Biochemist: This site on a bacterial polymerase nucleotidyl transferase domain mixes lysines with hydrophobic side chains across helices and strands. How does a nanobody cover the greasy parts while accommodating all that positive charge?

The target: MKSILKKTLKEVVAKITKHLNPEKIILFGSYAYGKPGEDSDLDLFIVMESDERASKRRIKVSRLFWDRQMPMDFVVKTPSEVSERLAMGDPFVKKIIEKGKILYERKIN

The starting nanobody: QVQLQESGGGLVQAGGSLRLSCAASGNISDFNKVGWYRQAPGKEREFVASIIVVLGPDYADSVKGRFTISRDNAKNTVYLQMNSLKPEDTAVYYCAVSRLLFAEDDDDYNYWGQGTQVTVSS

Structural biologist: It sets CDR2 and CDR3 against the site, with nonpolar residues on the hydrophobic surface and carboxylates beside the target's Lys6, Lys10 and Lys107. Every structure and binding effect here comes from computation, not experiment. Numbering runs sequentially along each chain, without an antibody scheme.

Biochemist: Val54 in CDR2 grazes the target's Lys2, Leu5, Leu27, Tyr31 and Ala32. Suppose Val54→Ile is introduced. What happens to binding?

Structural biologist: It likely improves, and this mutant becomes the template for further replacements. Contact stays light, with the target's Lys101 replacing Leu5. The extra carbon may fill a little space, but the contacts offer no clear explanation.

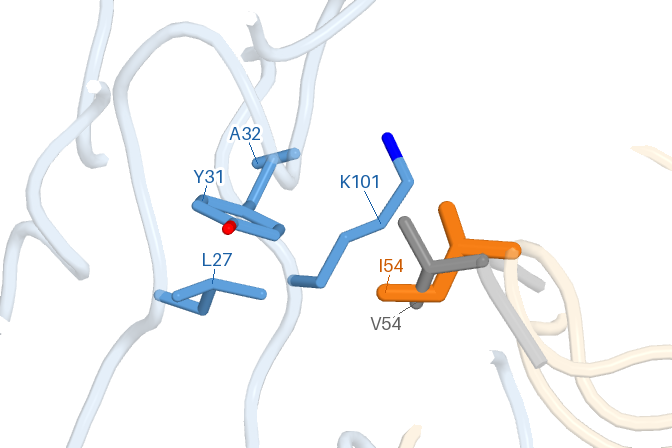
Val54→Ile near the target's Leu27, Tyr31, Ala32 and Lys101, with the old side chain gray, the new one orange and target residues blue. These views use one predicted model apiece and draw its polar contacts as dashes; only those that persist from model to model count as bonds in the text.

Biochemist: Leu100 in CDR3 rests against the target's Ile102, Tyr104 and Glu105. Characterise the outcome of Leu100→Lys.

Structural biologist: Impaired binding is predicted, so the template stays. Lysine keeps touching Glu105 and hydrogen-bonds to its backbone, but leaves Ile102 and Tyr104. That polar bond apparently cannot repay the lost hydrophobic contact.

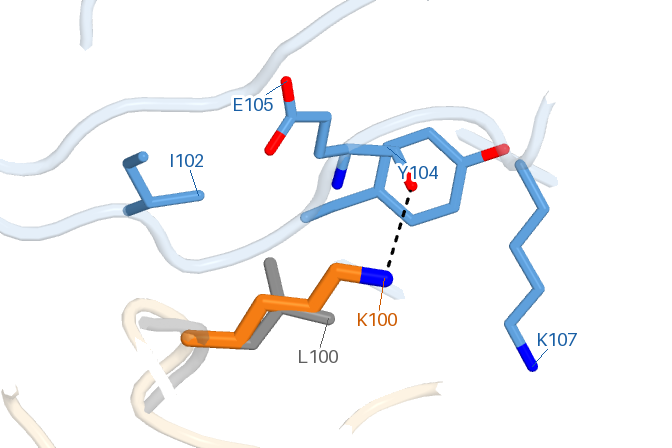
Leu100→Lys beside the target's Ile102, Tyr104 and Glu105.

Biochemist: Asp108 in CDR3 forms a salt bridge with the target's Lys107. Does Asp108→Ile do anything to binding?

Structural biologist: Yes, it is predicted to weaken it. Isoleucine touches Lys107 but cannot pair with its charge. The binder also shifts: Arg99 and Tyr109 engage the target's Glu105, and Tyr109 bonds to the target's Arg106 backbone, while Leu100 loses target Tyr104 and Glu104 loses target Lys10. The losses seem to outweigh the gains.

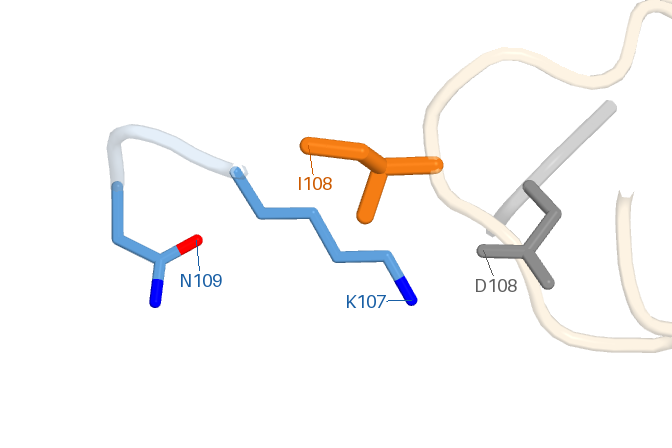
Asp108→Ile by the target's Lys107 and Asn109, with the old binder laid onto the new pose.

Biochemist: Suppose Leu100→Arg replaces the leucine lying against the target's Ile102, Tyr104 and Glu105. What happens?

Structural biologist: Binding probably weakens greatly. The complex is too uncertain to read contacts from, though a bulky cation plausibly suits this largely hydrophobic patch poorly.

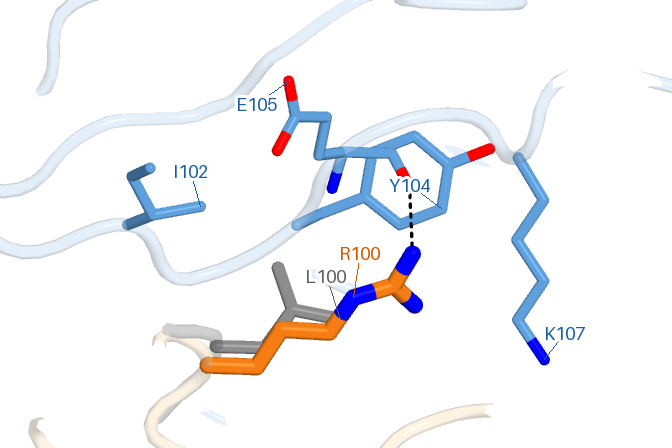
Leu100→Arg with the target's Ile102, Tyr104 and Glu105.

Biochemist: Phe102 in CDR3 lies against Leu9 and Lys10 on a target helix. How would you characterise Phe102→Ile?

Structural biologist: Essentially unchanged binding is predicted, and the template keeps phenylalanine. Isoleucine reaches both partners, suggesting that an aromatic ring is unnecessary there.

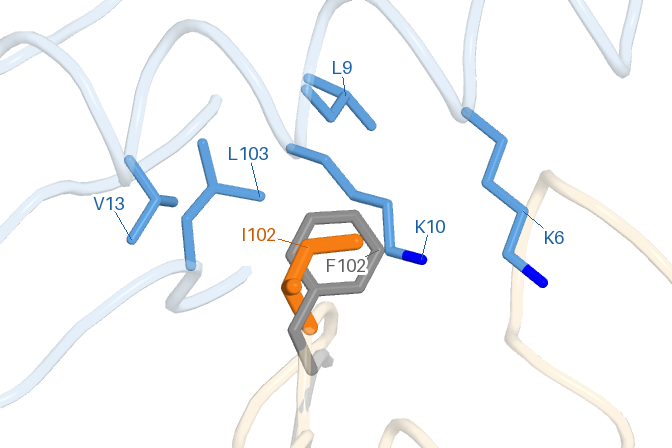
Phe102→Ile facing the target's Leu9, Lys10 and Val13.

Biochemist: Leu55 in CDR2 contacts the target's Leu5 and Lys6, and Asp107 in CDR3 pairs with the target's Lys107. Does Leu55→Val/Asp107→Lys affect binding?

Structural biologist: Yes, the prediction is weaker binding. Valine retains only Lys6, and the new lysine trades the salt bridge for a backbone hydrogen bond to the target's Lys107. Putting like charges together is a plausible cost, but the two replacements cannot be separated.

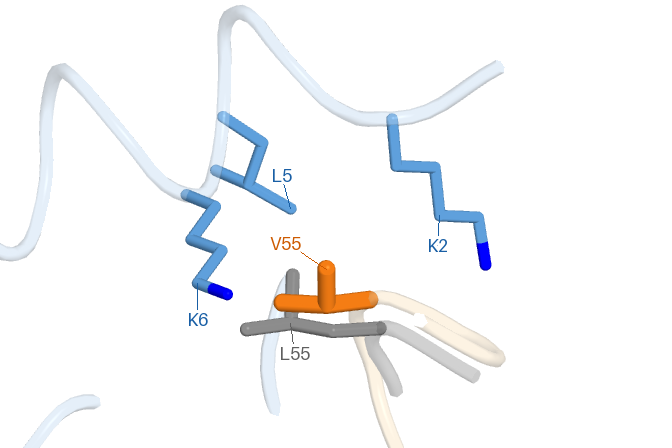
Leu55→Val near the target's Lys2, Leu5 and Lys6.

Biochemist: Suppose the binder carries Leu100→Asp/Phe102→Met, changing its contacts with the target's Ile102, Tyr104 and Glu105, and with Leu9 and Lys10. What then?

Structural biologist: It probably binds far more weakly, and no dependable arrangement emerges. Aspartate would put a negative charge beside hydrophobic surface and the target's Glu105, which makes it my suspect, although methionine may contribute.

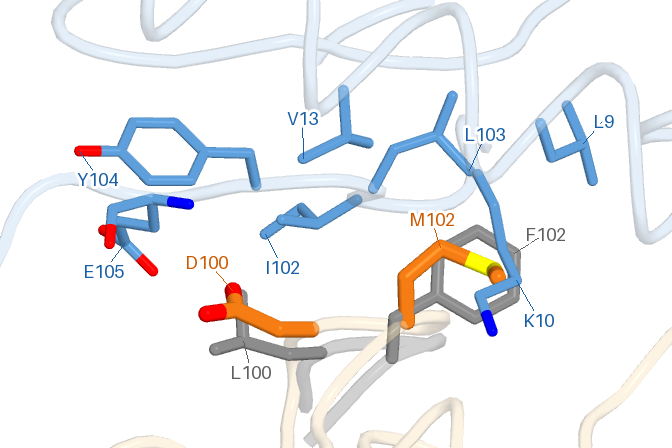
Leu100→Asp/Phe102→Met with the target's Leu9, Lys10, Ile102, Tyr104 and Glu105.

Biochemist: Phe102 covers the target's Leu9 and Lys10, while Asp105, also in CDR3, only brushes the target's Lys107. Characterise Phe102→Pro/Asp105→Thr.

Structural biologist: Severely impaired binding is expected, with the nanobody's placement unresolved. Proline might distort the loop, and threonine removes a negative charge near a lysine. Either could matter.

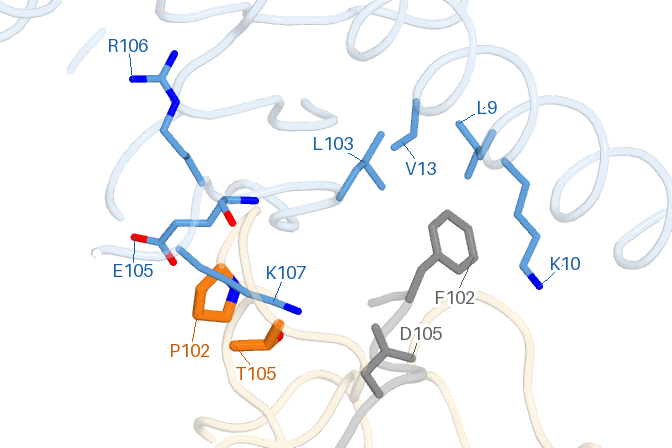
Phe102→Pro/Asp105→Thr laid onto the template's pose, with the target's Leu9, Lys10 and Lys107.

Biochemist: Asn32 in CDR1 lightly touches the target's Lys101 and Ile102, and Asp107 has its salt bridge to the target's Lys107. Does Asn32→Trp/Asp107→Thr change anything?

Structural biologist: Yes, predicted binding falls sharply, and the docking is unreliable. Tryptophan may crowd the edge of the interface, while threonine cannot form the ion pair. Their shares are unknown.

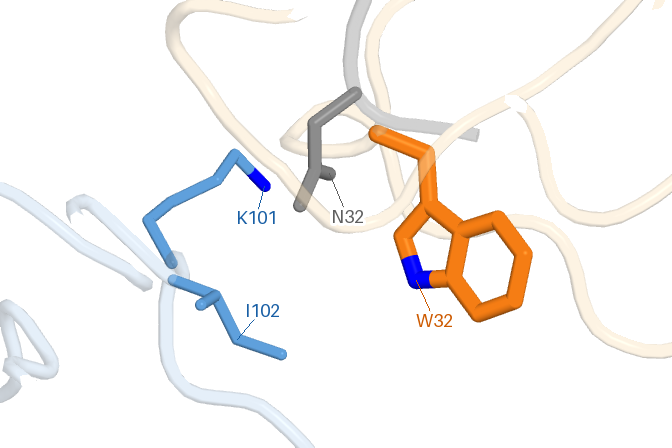
Asn32→Trp beside the target's Lys101 and Ile102.

Biochemist: Leu55 meets the target's Leu5 and Lys6, and Phe102 meets its Leu9 and Lys10. Suppose we take Leu55→Ile/Phe102→Leu. What happens?

Structural biologist: Binding likely improves, and both replacements join Ile54 in the template. Ile55 holds Lys6 but gives up Leu5, Leu102 keeps both partners, and Ile54 settles against the target's Lys101. These aliphatic shapes may seat the loops better, though neither replacement can claim the credit alone.

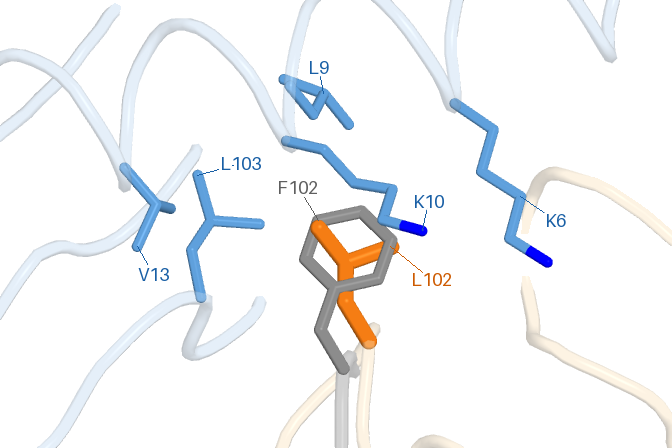
Phe102→Leu facing the target's Lys6, Leu9 and Lys10.

Biochemist: Leu100 now contacts the target's Ile102 and Tyr104, and Leu102 its Leu9 and Lys10. Characterise Leu100→Tyr/Leu102→Gln.

Structural biologist: Greatly impaired binding is predicted, without a trustworthy structure. Tyrosine may be too bulky and glutamine too polar, and they alter two hydrophobic contacts at once.

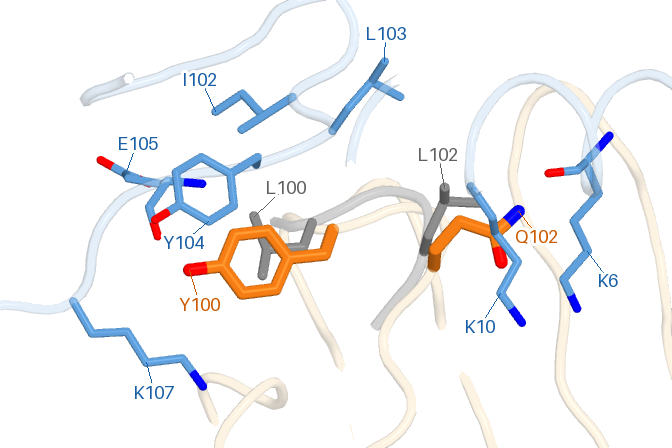
Leu100→Tyr/Leu102→Gln laid onto the template's pose, with the target's Lys10, Ile102 and Tyr104.

Biochemist: Ile52 in CDR2 skims the target's Lys6, and Leu100 sits against its Ile102 and Tyr104. Does Ile52→His/Leu100→Lys alter binding?

Structural biologist: Yes, it is expected to weaken it greatly, and the binding geometry becomes uncertain. Lysine at 100 is unfavorable by itself in the earlier prediction. Histidine may add to that, but the template differs too.

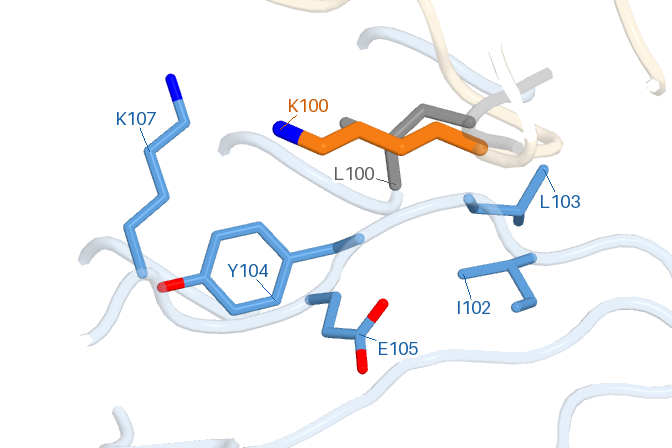
Leu100→Lys laid onto the template's pose, with the target's Ile102, Tyr104 and Glu105.

Biochemist: Leu102 touches the target's Leu9 and Lys10, and Asp107 pairs with the target's Lys107. Suppose Leu102→Phe/Asp107→Ser is introduced. What follows?

Structural biologist: Binding probably weakens. Phenylalanine adds the target's Lys6 to its partners, and serine swaps the salt bridge for a hydrogen bond. Ile55 gains target Leu5 and Leu100 gains target Glu105, while Ile54 loosens from target Lys101. Broader contact evidently need not mean a better fit, though either replacement could be responsible.

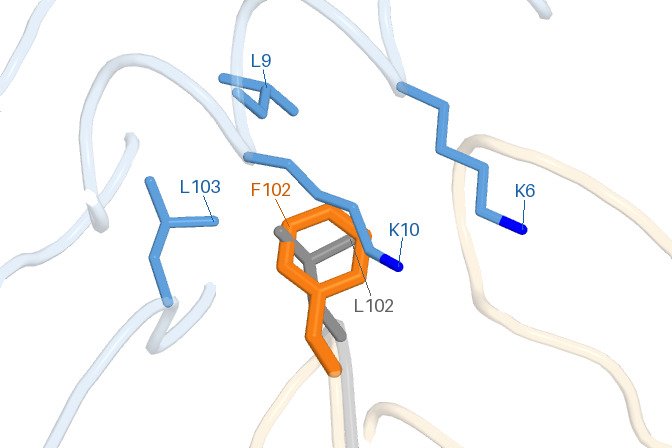
Leu102→Phe near the target's Lys6, Leu9 and Lys10.

Biochemist: Arg99 in CDR3 makes only glancing contact with the target's Ile102. Characterise Arg99→Trp.

Structural biologist: Impaired binding is predicted. Tryptophan touches that residue just as faintly, so the contacts don't explain it. Arginine might help support the loop's shape.

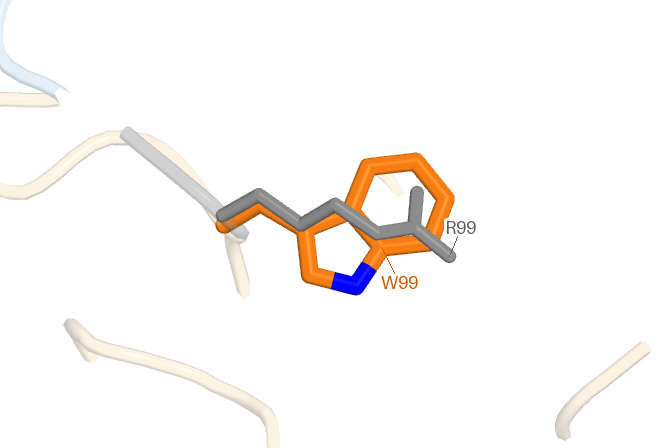
Arg99→Trp, with no target residue close enough to be drawn.

Biochemist: Asn32 grazes the target's Lys101 and Ile102. Does Asn32→Ser do anything to binding?

Structural biologist: Yes, it is predicted to strengthen it, and Ser32 enters the template. Serine brushes only Lys101, and Ile54 eases away from that same target lysine. No added contact accounts for the gain; perhaps a smaller side chain relieves crowding.

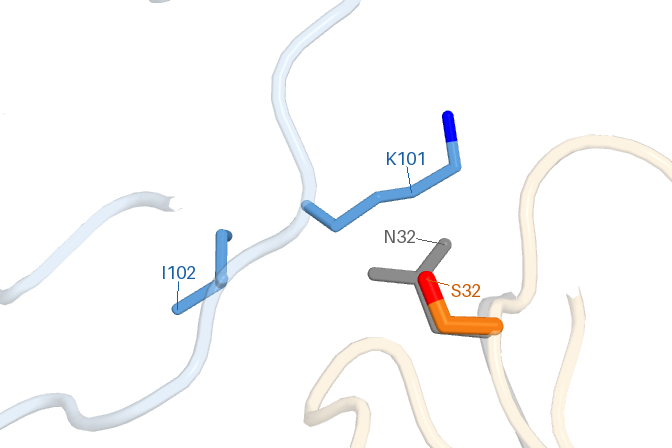
Asn32→Ser beside the target's Lys101 and Ile102.

Biochemist: Ser29 in CDR1 has no steady target contact, while Asp107 both rests against and pairs with the target's Lys107. Suppose we take Ser29→Asp/Asp107→Ser. What happens?

Structural biologist: Probably little changes, so the template stands. Asp29 also lacks a steady partner, and Ser107 hydrogen-bonds to the lysine. That bond may be an adequate substitute, which would point to phenylalanine as the liability in Leu102→Phe/Asp107→Ser, unless Asp29 is compensating here.

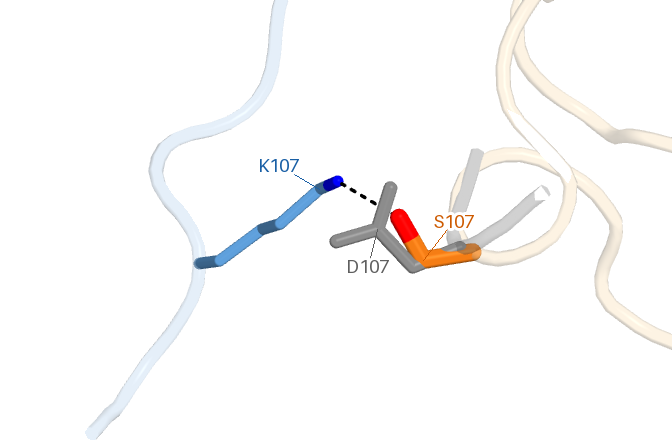
Asp107→Ser next to the target's Lys107.

Biochemist: Which design comes out best overall?

Structural biologist: The one carrying Asn32→Ser/Val54→Ile/Leu55→Ile/Phe102→Leu. It is predicted to bind far better than the starting nanobody, and its interface is modelled with confidence.

Its sequence: QVQLQESGGGLVQAGGSLRLSCAASGNISDFSKVGWYRQAPGKEREFVASIIVIIGPDYADSVKGRFTISRDNAKNTVYLQMNSLKPEDTAVYYCAVSRLLLAEDDDDYNYWGQGTQVTVSS

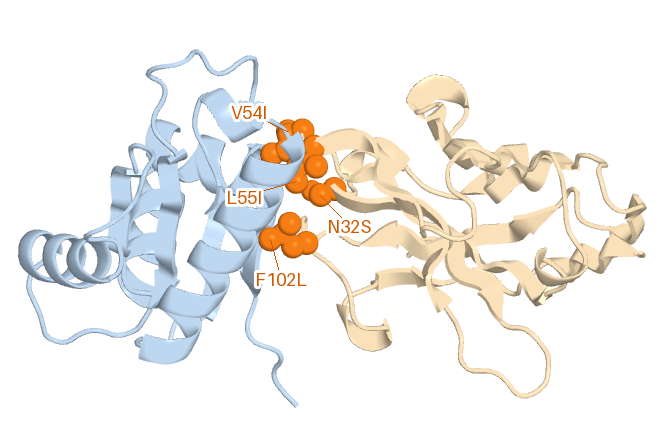
The whole final complex, with the target pale blue, the binder pale orange and the side chains that differ from the start as orange spheres.

Biochemist: So what does this target want from a binder?

Structural biologist: The predictions favor medium-sized aliphatic side chains at the centre. In CDR3, Leu100 covers the target's Ile102 and Tyr104, and Leu102 covers its Leu9 and Lys10. Leu101, never varied, lies against the target's Lys101 and Leu103 and makes a backbone-to-backbone hydrogen bond with its Ile102. In CDR2, Ile52 and Ile55 meet the target's Lys6 and Val53 meets its Lys101, with isoleucine preferred to valine at 54.

Around these, the modelled interface uses carboxylates: Asp58 for the target's Lys6, Glu104 for its Lys10, and Asp107 and Asp108 for its Lys107. Binder position 107 may tolerate serine, while 32 favors serine over asparagine.

The predictions argue against a positive charge at 100, isoleucine at 108 and tryptophan at 99. With less certainty, since they appear only in pairs, they also discourage aspartate or tyrosine at 100, proline or glutamine at 102, tryptophan at 32 and lysine at 107.